The site on this bacterial HypC/HybG/HupF family hydrogenase formation chaperone poses a problem of mixed chemistry. Its strands and loops present leucines, an isoleucine, an alanine and a phenylalanine alongside histidines and an asparagine. A binder has to cover nonpolar surface while accommodating the polar groups next to it.

The target sequence is: MCVAVPGKIVAIDESLMATVDFGGSSRDVSVSLLNSPAVGDYVIVHAGFALHKVDPKEAEQTIELMASILNEPSRPE

The starting binder, a nanobody (VHH), is: QLQLVESGGGLVQAGGSMRLSCAASRNSDFAYLGWHRQAPGKQRELVAKIYDGVPDYADSVKGRFTISRDNTKNTVYLQMNSLKVEDTAVYYCAALSADDFLLYWGQGTQVTVSS

Predicted starting complex, target first:
């Protein structure tokens, strides 16, 4: 089951395709659904599209939580 | 194949109201539902969306526009109040289907706000 983790935009090309970093791994993602996407923005990605910008502080908290889940094999949900 | 059809656009005076509709050809799980607009000579921009069941709005329309969904009719609405000339654009409905992971766009409906 896929876990949706915020990613950080590290590059955007002129066709609104972005490189999004998910804590050391990157994916190409369309940012065409966002207003004024910028390098440094944190985004929620689904099916190859960035769907929502998230507050950087909240994004960093979510990233830390998800990293702890992946390192904890018995995790209550 | 999902079809999205916008309707409800037209000419309206500044300060007026208008309701746009976007009908989907079938019921589907949507990861994203949104209204975007494109004014002449400008890039298409997000106006309002529903993400994870929660509406979100561009700053320029907050307090004036309301997005809603009627699941019984497979329809998304955009209620636009206190319209300004700057709201003049073609309005597009967008949906990301969770069933096939494709992004669908409507053909657009023109909204023209006259002073």
């Amino acid at each position: 089951m896929c876990v949706a983790v915020p990613g950080k935009i590290v590059a955007i090309d002129e066709s609104l395709m972005a490189t999004v970093d998910f804590g050391g791994s990157s994916r190409d993602v369309s940012v065409s659904l966002l207003n004024s996407p910028a390098v440094g923005d944190y985004v929620i990605v689904h099916a190859g599209f960035a769907l929502h910008k998230v507050d950087p502080k909240e994004a960093e908290q979510t990233i830390e939580l998800m990293a702890s889940i992946l390192n904890e094999p018995s995790r209550p949900e | 194949q999902l079809q999205l059809v916008e309707s409800g656009g037209g000419l309206v005076q500044a300060g007026g109201s208008m309701r746009l509709s976007c009908a989907a050809s079938r019921n589907s799980d949507f990861a994203y539902l949104g209204w975007h607009r494109q004014a002449p000579g400008k890039q298409r921009e997000l106006v309002a969306k529903i993400y994870d069941g929660v509406p979100d709005y561009a700053d320029s329309v907050k307090g004036r526009f309301t997005i809603s969904r009627d699941n019984t009719k497979n329809t998304v609405y955009l209620q636009m109040n206190s319209l300004k000339v700057e709201d003049t654009a073609v309005y597009y409905c967008a949906a990301l289907s969770a069933d096939d992971f494709l992004l669908y766009w409507g053909q657009g409906t023109q909204v023209t706000v006259s002073s």

Numbering runs sequentially along each chain and follows no antibody scheme. Target residues are always labelled as such, and all others belong to the binder. Every structure and every effect on binding here is a computational prediction, not a measurement. Each round makes a mutation in the running best, which at first is the starting nanobody.

Round 1. Is F101E, in CDR3, predicted to be a gain-of-affinity substitution?

Result: Yes, predicted affinity improves, and F101E is carried forward. The phenylalanine rests against target A47, in a loop, and so does the glutamate. That contact does not explain the gain, though the position may be exposed enough to suit a charged side chain better than a nonpolar ring.

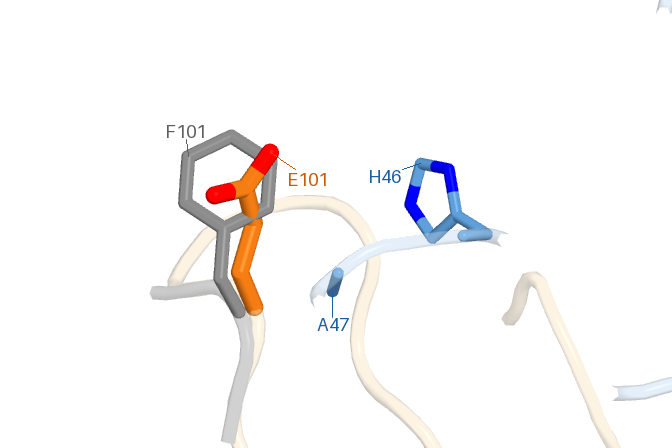
F101E beside target H46 and A47, with the old side chain in gray, the new one in orange and target residues in blue. Only one of the repeated predictions is pictured each time, with dashes for its possible hydrogen bonds; the text follows the consensus of the predictions, so the two can differ.

Round 2. Is the CDR3 variant L103T likely to gain or lose affinity for the target?

Result: It is likely to lose a great deal, so L103 stays. The leucine lies against target L33 and F49, whereas the threonine variant cannot be placed reliably. A shorter, partly polar side chain probably covers this hydrophobic pair poorly.

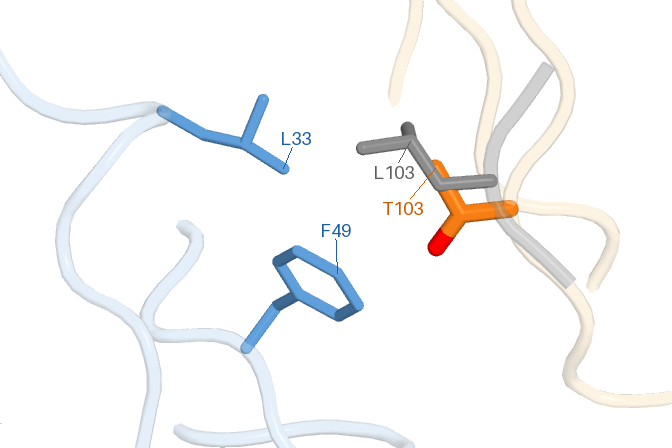
L103T with target L33 and F49.

Round 3. Would the CDR1 variant Y32L be preferred over the running best for engaging the target?

Result: No; neither is predicted to bind better, and Y32 stays. Leucine keeps the tyrosine's contacts with target L33 and L51. Elsewhere, K49 gains contact with target L33 while L96 loses target A47. An aliphatic side chain seems to serve the target's leucines about as well as a ring.

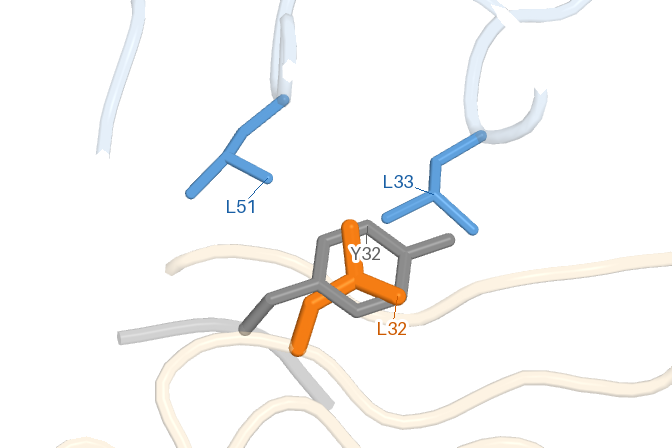
Y32L with target L33 and L51.

Round 4. Is Y32F predicted to raise affinity?

Result: No, predicted affinity is essentially unchanged, and the mutation is not kept. Phenylalanine also meets target L33 and L51, which suggests that the tyrosine hydroxyl adds little. In the framework, H36 trades its contact with target L33 for a hydrogen bond to the backbone of target S32, and L46 comes against target L33.

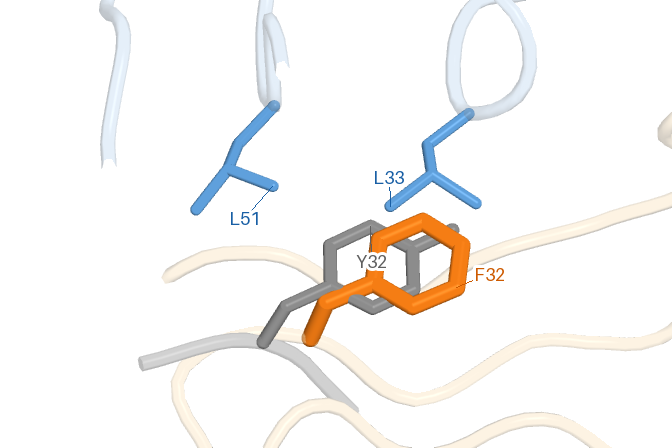
Y32F beside target L33 and L51.

Round 5. Should L96E, in CDR3, be expected to gain or lose affinity?

Result: A large loss is expected, so L96 stays. In the running best, this leucine touches target H46, A47 and L51. With glutamate, no dependable bound arrangement emerges. A plausible reason is the cost of stripping water from a carboxylate beside largely nonpolar groups.

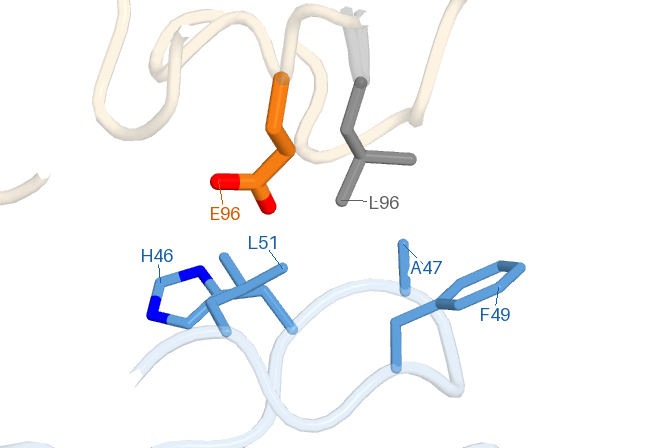
L96E among target H46, A47, F49 and L51.

Round 6. Would the L103W variant be preferred over the running best?

Result: No, the running best is predicted to bind far better and is retained. Leucine fits against target L33 and F49, but the tryptophan variant has no trustworthy placement. Hydrophobicity alone appears insufficient here, and the indole may be too bulky for the space.

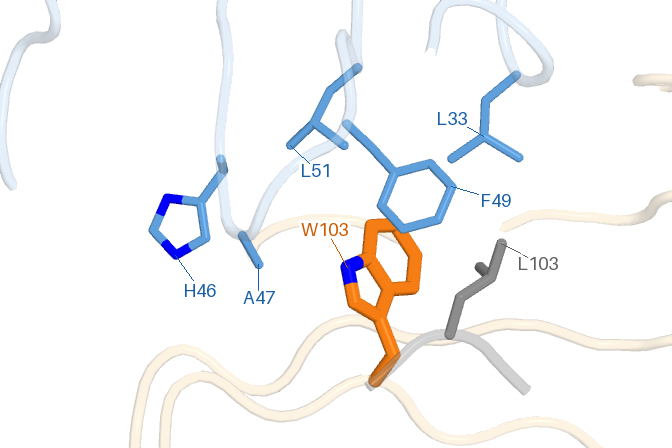
L103W with target L33, H46, A47, F49 and L51.

Round 7. Is Y32V a gain-of-affinity substitution in the predictions?

Result: No, computed affinity holds about level, and Y32 remains. Even valine reaches target L33 and L51. H36 again swaps its contact with target L33 for a hydrogen bond to the backbone of target S32, K49 gains one to the backbone of target L33, and L96 loses target H46 and A47. These shifts may offset one another, and position 32 seems to accept nonpolar side chains of varied size.

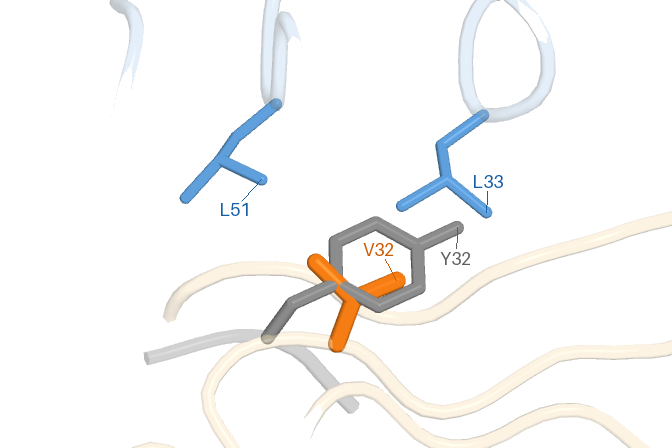
Y32V next to target L33 and L51.

Round 8. Is the E101M variant likely to gain or lose affinity?

Result: It is likely to lose heavily, so E101 stays. Glutamate touches target A47, while the methionine variant cannot be positioned with confidence. Since glutamate outperforms both methionine and phenylalanine, its charge or polarity probably matters more than nonpolar contact with that alanine, although no charged partner is evident.

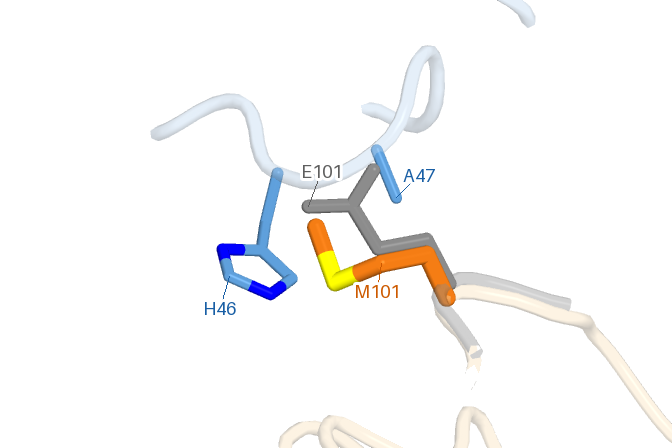
E101M beside target H46 and A47.

Round 9. Would L96S be favored over the running best for engaging the target?

Result: No, the running best is predicted to bind better and keeps L96. Serine replaces the leucine's packing against target H46, A47 and L51 with a hydrogen bond to target H46. The backbones of S97 and D100 also bond to that histidine, and E101 bonds to the backbone of target A47. These hydrogen bonds, formed in competition with water, apparently fail to repay the lost nonpolar contact.

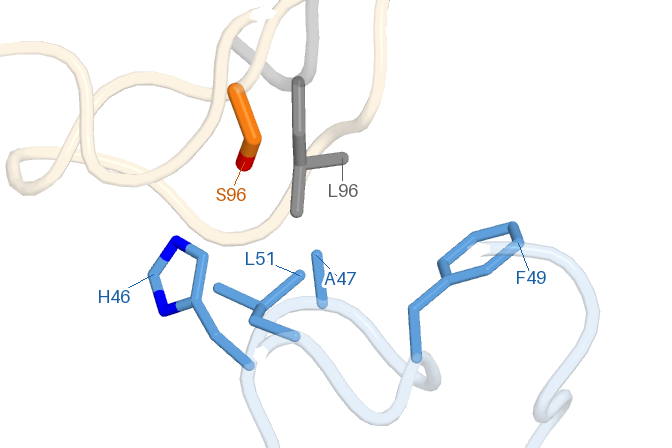
L96S among target H46, A47, F49 and L51.

Round 10. Is Y51S, in CDR2, predicted to increase affinity?

Result: No, predicted affinity is about the same, and Y51 stays. The tyrosine lies against target I44 and H52. Serine instead touches target L51 and hydrogen-bonds to its backbone. One way of holding the target's strands seems to substitute for the other.

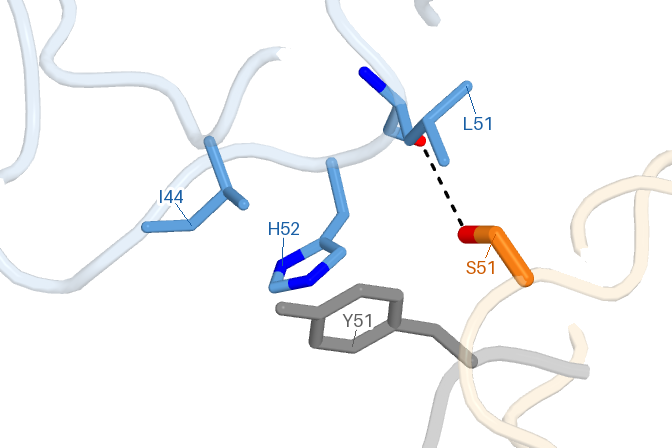
Y51S with target I44, L51 and H52.

Round 11. Is the CDR2 variant D56E likely to gain or lose affinity?

Result: Likely neither; predicted affinity holds, and D56 stays. Aspartate has no consistent target contact in the running best, while the longer glutamate reaches target H52 with a hydrogen bond. Desolvating and ordering a flexible side chain may cost about as much as that bond returns.

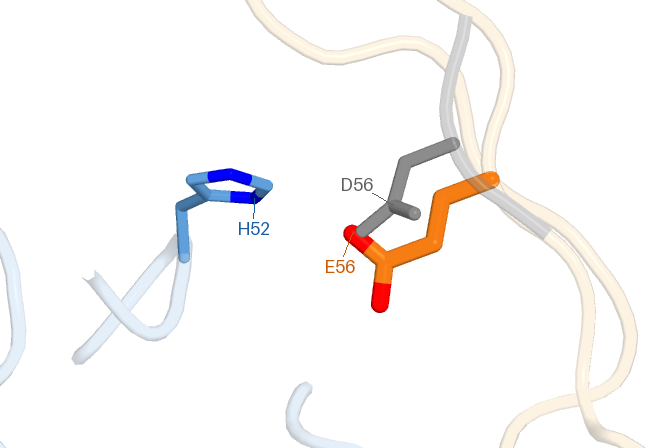
D56E beside target H52.

Round 12. Would the L103V variant be preferred over the running best?

Result: No, the running best is expected to bind better, so L103 stays. Valine retains the leucine's contact with target F49 but not with target L33, and both L96 and E101 lose target A47. It is probably too short to span the hydrophobic pair, and the effect seems to spread along CDR3.

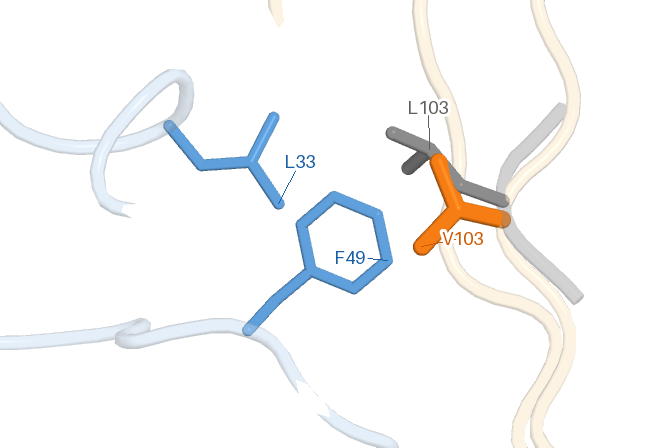
L103V with target L33 and F49.

Round 13. Is D52F, in CDR2, predicted to be a gain-of-affinity substitution?

Result: Yes, predicted affinity improves greatly, and D52F joins F101E in the running best. The aspartate makes no lasting contact, whereas phenylalanine settles against target H46 and L51, both in strands. L96 gives up those same residues, Y51 gains a hydrogen bond to target H52, and L46 exchanges packing against target N35 for a backbone hydrogen bond to it. The gain plausibly comes from replacing an idle charge with a ring suited to both a histidine and a leucine.

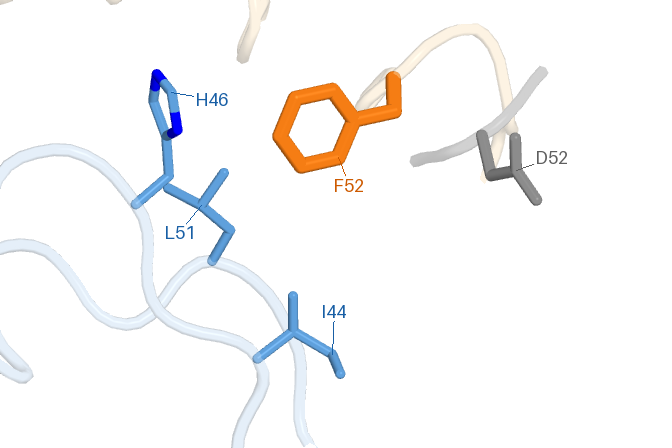
D52F with target I44, H46 and L51.

Round 14. Should L103A be expected to gain or lose affinity?

Result: It is expected to lose a great deal and is not kept. Alanine still touches target F49 but lacks the leucine's reach to target L33, and L96 loses target A47. Taken with threonine, valine and tryptophan, this suggests that the position needs leucine's size and shape as well as its nonpolar character.

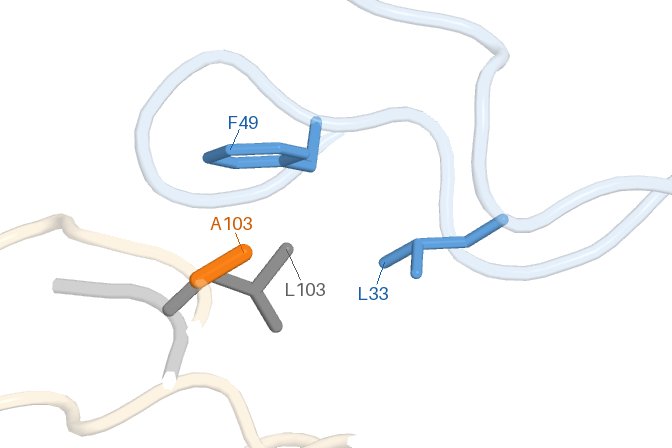
L103A next to target L33 and F49.

Round 15. Would Y51R be favored over the running best for engaging the target?

Result: No, the running best is predicted to bind far better and keeps Y51. Here the tyrosine both lies against target H52 and hydrogen-bonds to it. Arginine only grazes target I44, and the neighboring F52 loses target H46 and L51. Serine is tolerated in the earlier D52 background, so the harm may come less from removing the ring than from a long, charged side chain unsettling F52.

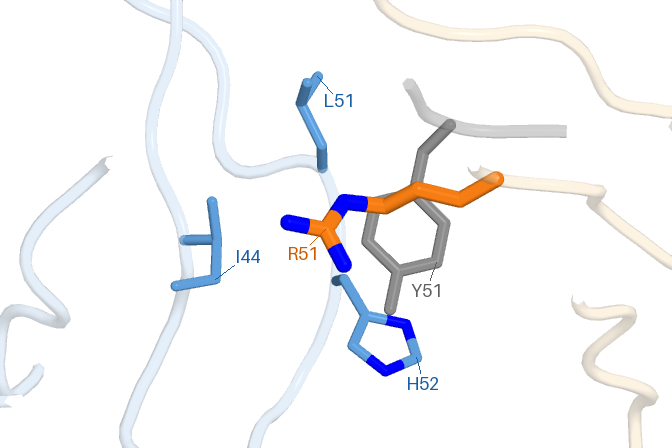
Y51R with target I44, L51 and H52.

Round 16. Is K49N, in CDR2, predicted to raise affinity?

Result: No, it sharply reduces predicted affinity, and K49 stays. Lysine hydrogen-bonds to the backbone of target L51 and to target H52, and also rests against that histidine. Asparagine merely brushes target L51. F52 loses target L51 as L96 regains it, and D56 loses a contact it has acquired with target H52. Lysine's reach probably anchors CDR2 to this strand in a way the shorter amide cannot.

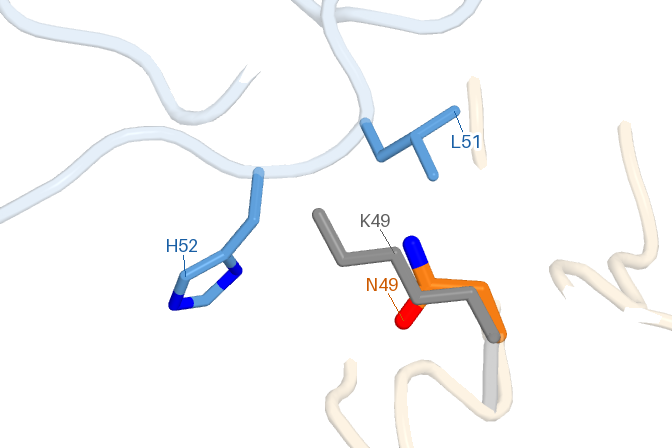
K49N beside target L51 and H52.

The best design overall is D52F/F101E. It is predicted to bind far better than the starting nanobody, and its modelled interface is of moderate confidence.

Its sequence is: QLQLVESGGGLVQAGGSMRLSCAASRNSDFAYLGWHRQAPGKQRELVAKIYFGVPDYADSVKGRFTISRDNTKNTVYLQMNSLKVEDTAVYYCAALSADDELLYWGQGTQVTVSS

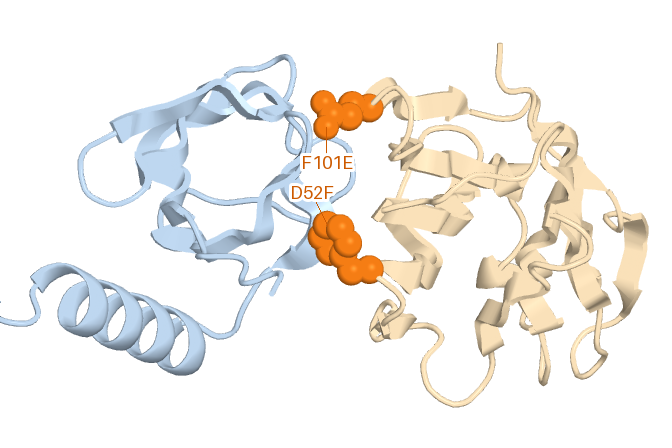
The whole final complex, with the target in pale blue, the binder in pale orange and the side chains changed by D52F/F101E as orange spheres.

For this target, the predictions favor well-fitted nonpolar contacts beside a polar anchor. They call for leucine at binder position 103 to span target L33 and F49, phenylalanine at 52 to cover target H46 and L51, and leucine at 96, which ends up against target A47 and F49. Lysine at 49 supplies hydrogen bonds to target H52 and the backbone of target L51, with Y51 also holding target H52. At 101, beside target A47, glutamate is favored over the nonpolar alternatives tried. Position 32 is permissive, accepting tyrosine, phenylalanine, leucine or valine against target L33 and L51. A31 and the framework residues H36, L46 and W105 also meet the target, but their preferences are untested.

The predictions disfavor smaller or much bulkier side chains at binder position 103, polar or acidic ones at 96, asparagine at 49 and arginine at 51. They also give little reason to pursue hydrogen bonds for their own sake, least of all at the expense of nonpolar packing.